The target is a cupin domain protein from Blastopirellula; cupins are known for a compact barrel of β-strands. The binder is a nanobody, which meets its target mainly through three loops, CDR1, CDR2 and CDR3. Everything below is computed: the structures are predictions, and each verdict on binding was derived from those predicted interfaces, not from an experiment. Residues are numbered sequentially along each chain, not by an antibody scheme.

Target sequence: MDIFNLDEVPAFTTKDSSEIRELLSHRNSAIRQQSLAEARIPIGRQTIAHYHKKTEEIYYITQGTAEMKIDGEVQSVTVGDAIAIPPGATHQITNTGAVELRLLCCCAPPYEDHDTVLLED

Starting design: EVQLVESGGGLVQAGGSLGLSCSASGLTISIYRMGWYRQAPGKQREFVARISTEGVTDYADTVKGRFTISRDNAKNTVYLQMNSLKPEDTAVYYCSSVLWGLARYWGQGTLVTVSS

In silico complex, binder last:
């Protein structure tokens, strides 16, 4: 049985102290059709705008408030919001709140680096 | 602290070759997309090459067939082999790493000058 606790999964940290934790994927479990990760984004920080070639994605906000941008549309999101991100949709989330932003990232097909296209900064 | 340190830059004659390397500390490159970018004087930084965690490579059209990116995860180092160099390749070359669309790390750059 593949059970992973968020507190026991190693965090991968970036220069701005954002974190990613891959909880379940084809890399660590028997799951093949989807993946689950948690992202943490510091106050005032944001992801790089990007899209996935094949993967659809759901963000679920577990802490904080943010601005979500999808293909030019901007919306405020907060804890308990679920956000649908279709394949090919350019998206970026920005922590606009007063605490660390935390969200779950569900990907189907599973997240792959080569499927992800970053817009240049 | 994470650092990306480029080396191997210098002066080279047109038609020549030069190998750049980027040594990482404070991160394990095996889980990062690695890349090379360049900035010529008075121009914006532009994409040169990238290599995914799975080893998939991509190149700017202006360097395709002449430049090769590779990674050595055991040495925590990324390479850019530059062949058939042109004066237009003159720039400061930057190493870059990114994880999952989160914030990107940048090196301080190494200067490559291609003389005619």
């Amino acid at each position: 049985m593949d059970i992973f606790n968020l507190d026991e999964v190693p965090a991968f940290t970036t220069k701005d102290s954002s974190e990613i934790r891959e909880l379940l994927s084809h890399r660590n479990s028997a799951i093949r059709q989807q993946s689950l990760a948690e992202a943490r984004i510091p106050i005032g920080r944001q992801t790089i705008a990007h899209y996935h070639k094949k993967t659809e994605e759901i963000y679920y906000i577990t802490q904080g408030t943010a601005e979500m941008k999808i293909d030019g549309e901007v919306q405020s999101v907060t804890v308990g919001d679920a956000i649908a991100i279709p394949p090919g949709a350019t998206h970026q989330i920005t922590n606009t709140g007063a605490v660390e932003l935390r969200l779950l990232c569900c990907c189907a097909p599973p997240y792959e680096d080569h499927d992800t296209v970053l817009l240049e900064d | 602290e994470v650092q990306l340190v480029e080396s191997g830059g210098g002066l080279v004659q047109a038609g020549g070759s030069l190998g750049l390397s980027c040594s990482a500390s404070g991160l394990t490159i095996s889980i990062y997309r690695m890349g090379w970018y360049r900035q010529a004087p008075g121009k914006q930084r532009e994409f040169v090459a990238r290599i995914s965690t799975e080893g998939v490579t991509d190149y700017a059209d202006t360097v395709k067939g002449r430049f090769t990116i590779s990674r050595d995860n055991a040495k925590n180092t990324v390479y850019l082999q530059m062949n058939s160099l042109k004066p237009e390749d003159t720039a400061v070359y930057y190493c870059s790493s990114v994880l999952w669309g989160l914030a990107r790390y940048w090196g301080q750059g190494t200067l490559v000058t291609v003389s005619s």

In the predicted complex, CDR3 of the starting design did most of the covering. Binder Leu99, Trp100 and Leu102 lay over a greasy strand surface around target Ile20, with Leu99 also against Phe12 and Trp100 against Ala37 and Tyr111. Gly101 shared a backbone-to-backbone hydrogen bond with target Ile48, Arg104 formed a salt bridge with Asp121, and Tyr105 sat over Thr14 and Lys15. On the other side, Arg33 in CDR1 paired with target Asp113, while Ser52, Thr53, Glu54 and Val56 in CDR2 rested on Asp113, His114 or both.

## Variant 1: Glu54→Gly + Gly101→Ala

Glu54→Gly + Gly101→Ala was worth a look, because it was predicted not to move binding to the target; the starting design stayed the best design so far. Glu54's side chain had hydrogen-bonded to the backbone of target Asp113 and His114, yet sat near two like charges, Glu112 and Asp113. Gly54 made no lasting contact. Ala101 kept the bond to Ile48 and added contact with His50. Loss and gain may have cancelled, but the pair cannot show which mutation did what.

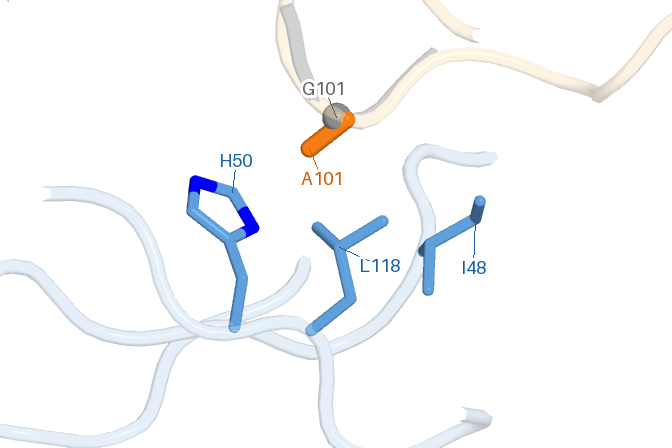
Close-up of Gly101→Ala, with the old side chain in gray, the new one in orange and the target's Ile48, His50 and Leu118 in blue. Only one of the repeated predictions is pictured each time, with dashes for its possible hydrogen bonds; some don't hold up in repeat predictions, and the text doesn't count them.

## Variant 2: Leu102→Arg + Arg104→Met

What happened to predicted binding with Leu102→Arg + Arg104→Met was that it went down sharply, and the variant was dropped. In the best design so far, Leu102 touched target Thr14, Ser18 and Ile20, and Arg104 paired with Asp121. The model settled on no firm placement for the variant, so its new contacts cannot be read. A plausible reason is that it put a charge where the surface is partly greasy and removed one that faced an acid.

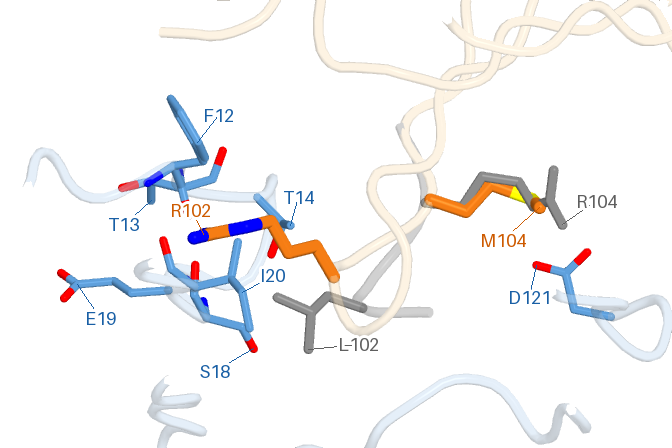
Close-up of Leu102→Arg and Arg104→Met, laid onto the earlier design's pose, near the target's Phe12, Thr13, Thr14, Ser18, Glu19, Ile20 and Asp121.

## Variant 3: Tyr32→Phe + Gly101→Trp

Tyr32→Phe + Gly101→Trp was likely an improvement, by prediction, and became the best design so far. Tyr32, in CDR1, gave up a side-chain hydrogen bond to the backbone of target Thr13, and Phe32 found no steady partner. Trp101 kept the backbone bond to Ile48 while covering Ile20, Ala39, Thr47, His50 and Cys105, with a hydrogen bond to His50 as well. The large new aromatic surface probably outweighed the lost bond, though the two mutations were not tested apart.

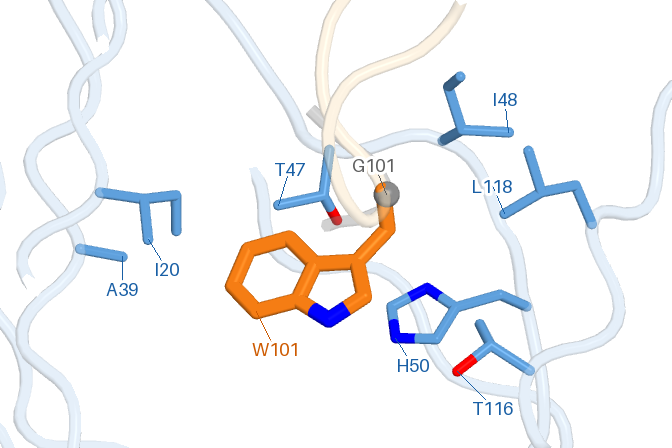
Close-up of Gly101→Trp, with the target's Ile20, Ala39, Thr47, Ile48, His50, Thr116 and Leu118.

## Variant 4: Trp100→Ile + Arg104→Ser

Predicted binding of the target by this binder after Trp100→Ile + Arg104→Ser deteriorated badly, so the variant was not kept. Trp100 had covered target Ile20, Ala37 and Tyr111, and Arg104 now paired with Glu120. No reliable pose emerged for the replacements. Isoleucine offers less surface than tryptophan, and serine carries no charge for an acidic partner; either loss could have contributed.

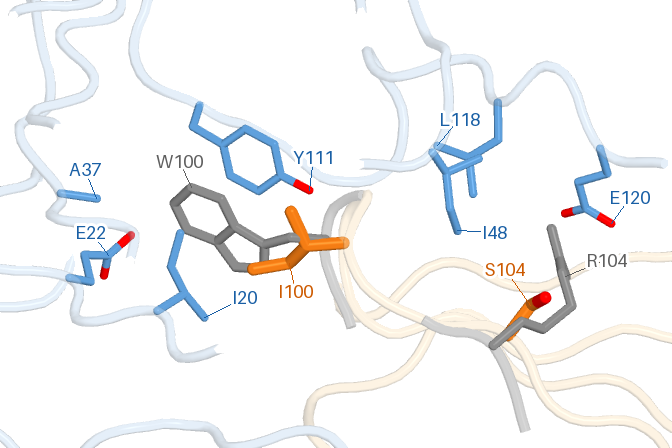
Close-up of Trp100→Ile and Arg104→Ser, with the target's Ile20, Glu22, Ala37, Ile48, Tyr111, Leu118 and Glu120.

## Variant 5: Trp101→Pro + Leu102→Phe

Trp101→Pro + Leu102→Phe was worth a look, because it was predicted to impair binding to the target severely. The best design so far stood. Trp101 had been covering five target residues from Ile20 to Cys105, beside Leu102 on Thr14, Ser18 and Ile20. The variant's position was too uncertain to give contacts. Proline lacks tryptophan's broad aromatic surface, which may be part of the reason; the share due to Phe102 is unknown.

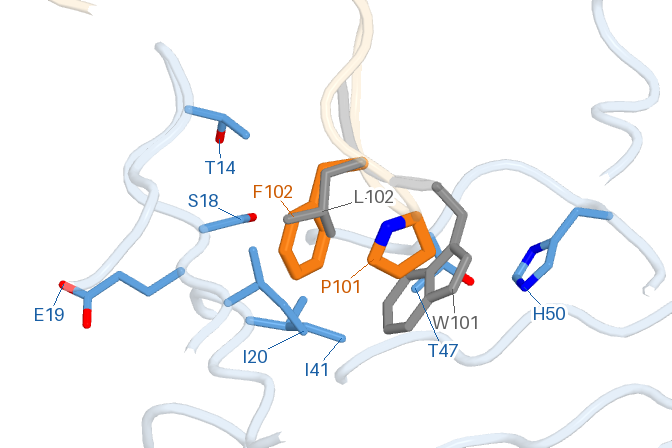
Close-up of Trp101→Pro and Leu102→Phe, with the target's Thr14, Ser18, Glu19, Ile20, Ile41, Thr47 and His50.

## Variant 6: Leu102→Tyr + Ala103→Leu

What happened to predicted binding with Leu102→Tyr + Ala103→Leu was that it went down, and the variant was set aside. Tyr102 left target Thr14 and Ile20 for Ile41, Arg45 and Thr47, keeping only Ser18. Ala103 had rested on Asp16; Leu103 made only glancing contact with Thr14, Arg45 and Ile48. Nearby, Leu99 lost Thr14, and Trp101 lost Ala39 and its hydrogen bond to His50. Giving up the greasy contact with Ile20 may have hurt.

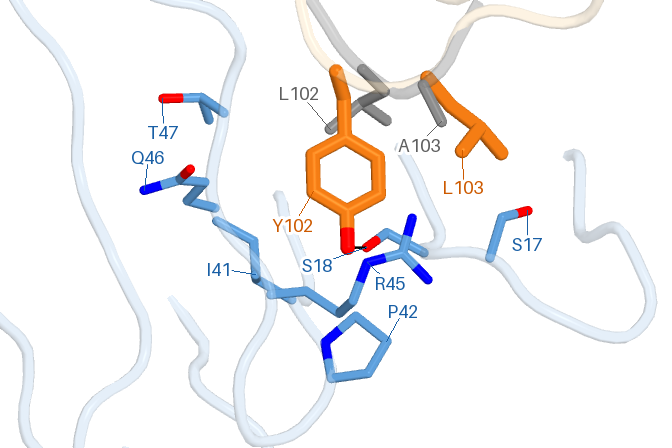
Close-up of Leu102→Tyr and Ala103→Leu, with the target's Ser17, Ser18, Ile41, Pro42, Arg45, Gln46 and Thr47.

## Variant 7: Leu99→Phe + Tyr105→Val

Leu99→Phe + Tyr105→Val was likely a setback, by prediction, and did not go forward. Phe99 held Leu99's contacts with target Phe12 and Thr14 and added Thr13. Tyr105, however, had covered Thr14 and Lys15 and hydrogen-bonded to the backbone of Lys15, and Val105 kept none of this. Valine's side chain cannot form hydrogen bonds, so the trouble plausibly lay there, but this pair alone could not prove it.

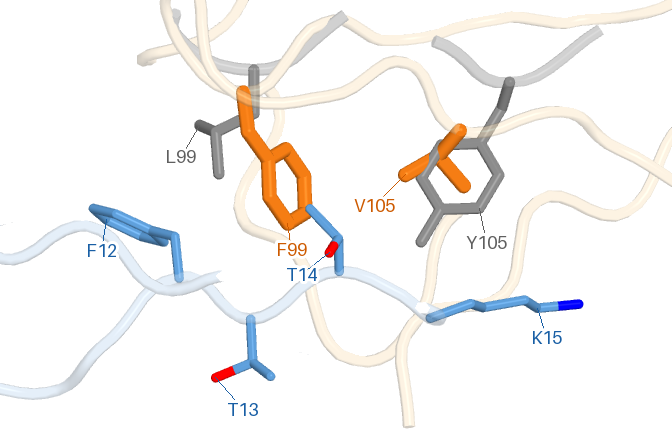
Close-up of Leu99→Phe and Tyr105→Val, with the target's Phe12, Thr13, Thr14 and Lys15.

## Variant 8: Leu102→Tyr + Arg104→Tyr

Predicted binding of the target by this binder after Leu102→Tyr + Arg104→Tyr deteriorated by a large margin, and the best design so far was unchanged. The mutations replaced Leu102, on target Thr14, Ser18 and Ile20, and Arg104, paired with Glu120. The model was unsure where the new side chains belonged. Tyrosine is normally neutral, so losing the positive charge at 104 is one likely cause.

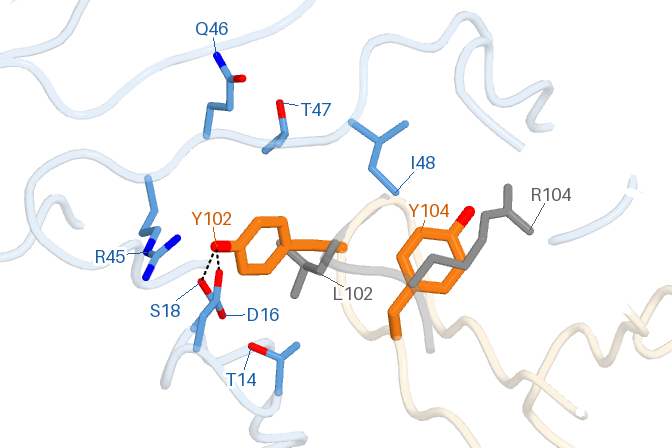
Close-up of Leu102→Tyr and Arg104→Tyr, with the target's Thr14, Asp16, Ser18, Arg45, Gln46, Thr47 and Ile48.

## Variant 9: Leu102→Val + Arg104→Leu

Leu102→Val + Arg104→Leu was worth a look, because it was predicted to impair binding to the target greatly. It was discarded. Valine is a modest trim of leucine, whereas Leu104 swapped a positive charge facing target Glu120 for a greasy side chain. With no dependable pose, the contacts do not settle the matter, but the lost charge is the more suspect change.

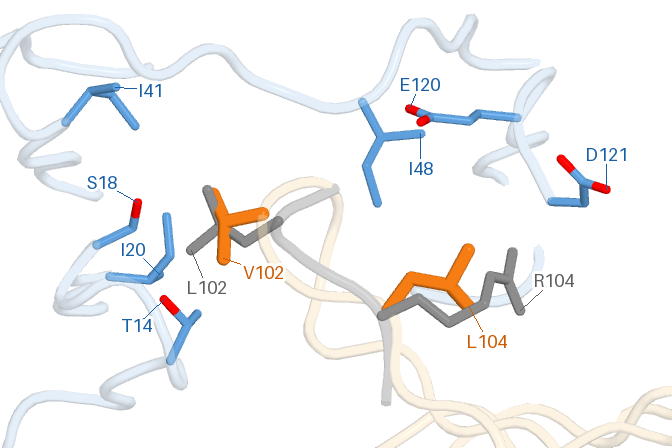
Close-up of Leu102→Val and Arg104→Leu, with the target's Thr14, Ser18, Ile20, Ile41, Ile48, Glu120 and Asp121.

## Variant 10: Arg33→His + Trp100→Met

What happened to predicted binding with Arg33→His + Trp100→Met was that it went down steeply, so the variant was rejected. Arg33 had formed a salt bridge with target Asp113 and hydrogen bonds to the backbone of Asp113 and Thr116, while Trp100 covered Ile20, Ala37 and Tyr111. Neither replacement could be placed with confidence. Histidine is less reliably charged than arginine, and methionine is not aromatic; which mattered more is unresolved.

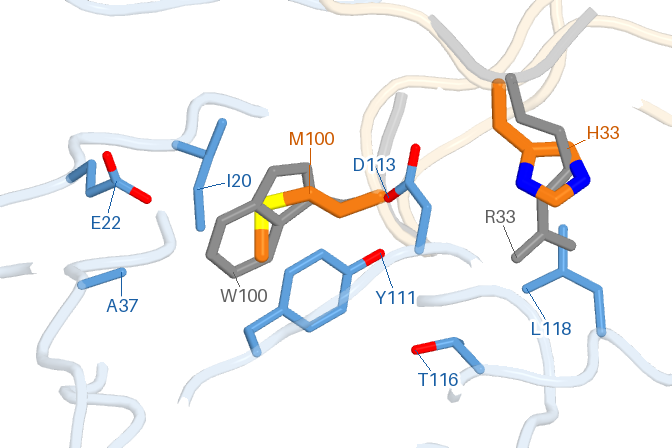
Close-up of Arg33→His and Trp100→Met, with the target's Ile20, Glu22, Ala37, Tyr111, Asp113, Thr116 and Leu118.

## Variant 11: Tyr105→Met

Tyr105→Met was likely a setback, by prediction, and was not adopted. Met105 stayed on target Thr14 but lost Lys15, including the hydrogen bond to its backbone. In CDR2, Ser52 let go of Asp113 and His114, and Thr53 lost its backbone bond to Asp113. New contacts by Val2, Phe32 and Trp100 did not compensate. As a lone mutation, this points directly at Tyr105, whose polar aromatic side chain seems to suit the site.

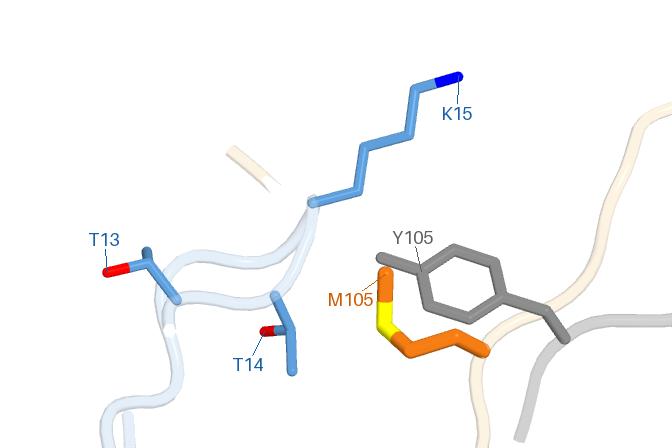
Close-up of Tyr105→Met, with the target's Thr13, Thr14 and Lys15.

## Variant 12: Leu102→Val + Arg104→Lys

Predicted binding of the target by this binder after Leu102→Val + Arg104→Lys remained comparable, and the best design so far was retained. Val102 kept target Ser18 and Ile20 but lost Thr14. Lys104 paired with Asp121 instead of Glu120. Set beside Val102 with Leu104, this variant differs only at position 104, which suggests that a positive charge there matters more than arginine itself.

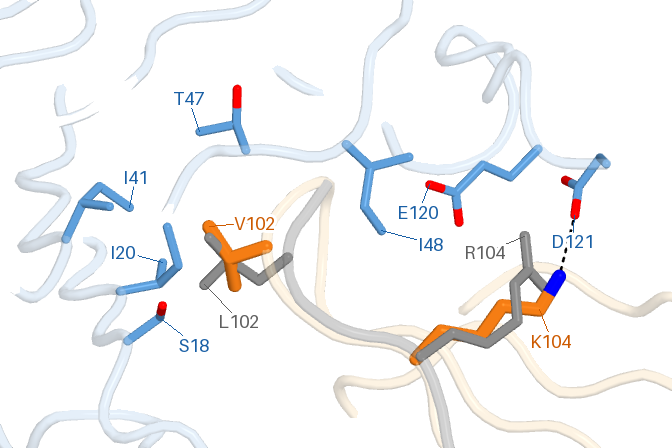
Close-up of Leu102→Val and Arg104→Lys, with the target's Ser18, Ile20, Ile41, Thr47, Ile48, Glu120 and Asp121.

## Variant 13: Ser52→Tyr + Val56→Gln

Ser52→Tyr + Val56→Gln was worth a look, because it was predicted to improve binding to the target by a large margin. It became the best design so far. Tyr52 touched the same target residues as Ser52, Asp113 and His114, and Gln56 stayed on His114 as Val56 had. Trp101 even lost its hydrogen bond to His50. The contact list therefore does not explain so large a gain; larger, polar side chains may simply suit this charged and polar patch better.

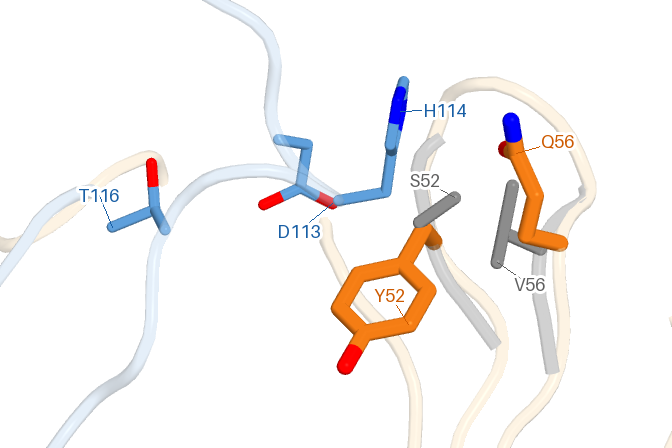
Close-up of Ser52→Tyr and Val56→Gln, with the target's Asp113, His114 and Thr116.

## Variant 14: Leu99→Ser

What happened to predicted binding with Leu99→Ser was that it went down, and Leu99 was restored. Leu99 had touched target Phe12, Thr14 and Ile20; Ser99 kept only Phe12, though Trp100 newly reached Phe12 too. A small polar side chain probably covers this greasy spot poorly.

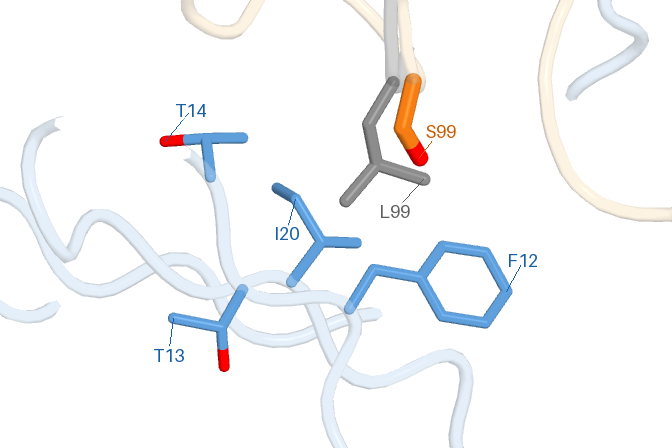
Close-up of Leu99→Ser, with the target's Phe12, Thr13, Thr14 and Ile20.

## Variant 15: Leu102→Phe + Arg104→Ile

Leu102→Phe + Arg104→Ile was likely a setback, by prediction, and was not carried forward. Phe102 kept target Thr14 and Ser18 and gained Ile41 and Thr47, but lost Ile20. Ile104 rested on Ile48, giving up Arg104's salt bridges with Glu120 and Asp121. Extra greasy contact apparently did not repay the lost charge pairing, although Phe102 may share the blame.

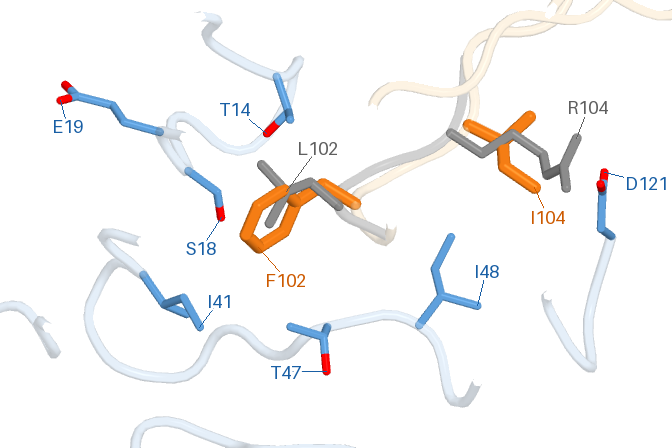
Close-up of Leu102→Phe and Arg104→Ile, with the target's Thr14, Ser18, Glu19, Ile41, Thr47, Ile48 and Asp121.

## Variant 16: Leu99→Phe

Predicted binding of the target by this binder after Leu99→Phe improved, and the variant became the best design so far. Phe99 kept target Phe12 and Ile20 while losing Thr14. Val2, Leu27 and Phe32 now also touched Phe12, against lost contacts by Ile31, Arg33 and Tyr105. A larger aromatic side chain probably suits the aromatic Phe12, here with Tyr105 left in place.

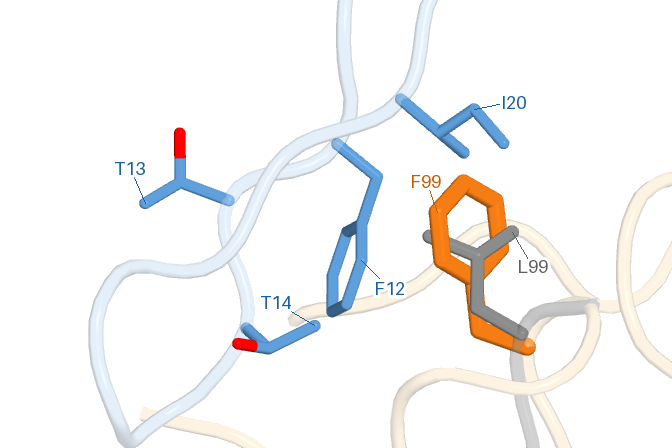
Close-up of Leu99→Phe, with the target's Phe12, Thr13, Thr14 and Ile20.

## The final design

The last variant was the best overall, predicted to bind far better than the starting design. It carries Tyr32→Phe, Ser52→Tyr, Val56→Gln, Leu99→Phe and Gly101→Trp.

Final design: EVQLVESGGGLVQAGGSLGLSCSASGLTISIFRMGWYRQAPGKQREFVARIYTEGQTDYADTVKGRFTISRDNAKNTVYLQMNSLKPEDTAVYYCSSVFWWLARYWGQGTLVTVSS

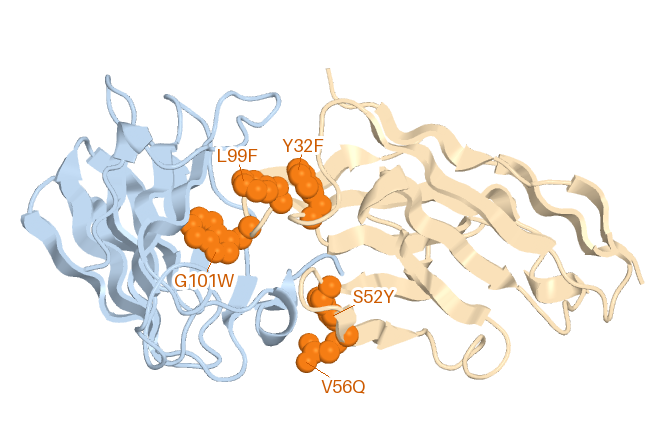
The whole final complex, with the target in pale blue, the binder in pale orange and the side chains that differ from the start as orange spheres.

## What this target wants from a binder

For the greasy surface around target Phe12 and Ile20, the predictions favor large hydrophobic side chains in CDR3. At 99, phenylalanine beat leucine and serine fell short, each tested alone. Trp100 is best kept: isoleucine and methionine both fared badly, though always with a partner mutation. Trp101 came in with Phe32, so they share the credit; its hydrogen bond to His50 looks dispensable, since the large gain at 52 and 56 came without it. At 102, leucine is the safe choice and valine looked tolerable, while arginine, tyrosine and phenylalanine appeared only in losing pairs.

The edges want polarity and charge. Position 104 should stay positive to face target Glu120 and Asp121: lysine held up, and every uncharged replacement came with a loss. Tyr105 should stay, as methionine alone weakened predicted binding. Arg33 is worth keeping opposite Asp113, though histidine was tried only alongside another mutation. Tyr52 and Gln56 are favored as a pair beside Asp113 and His114, while the value of Glu54 remains open.

Above all, the predictions advise against removing the charge at 104, shrinking the aromatic side chains of CDR3, or placing a small polar residue against Phe12.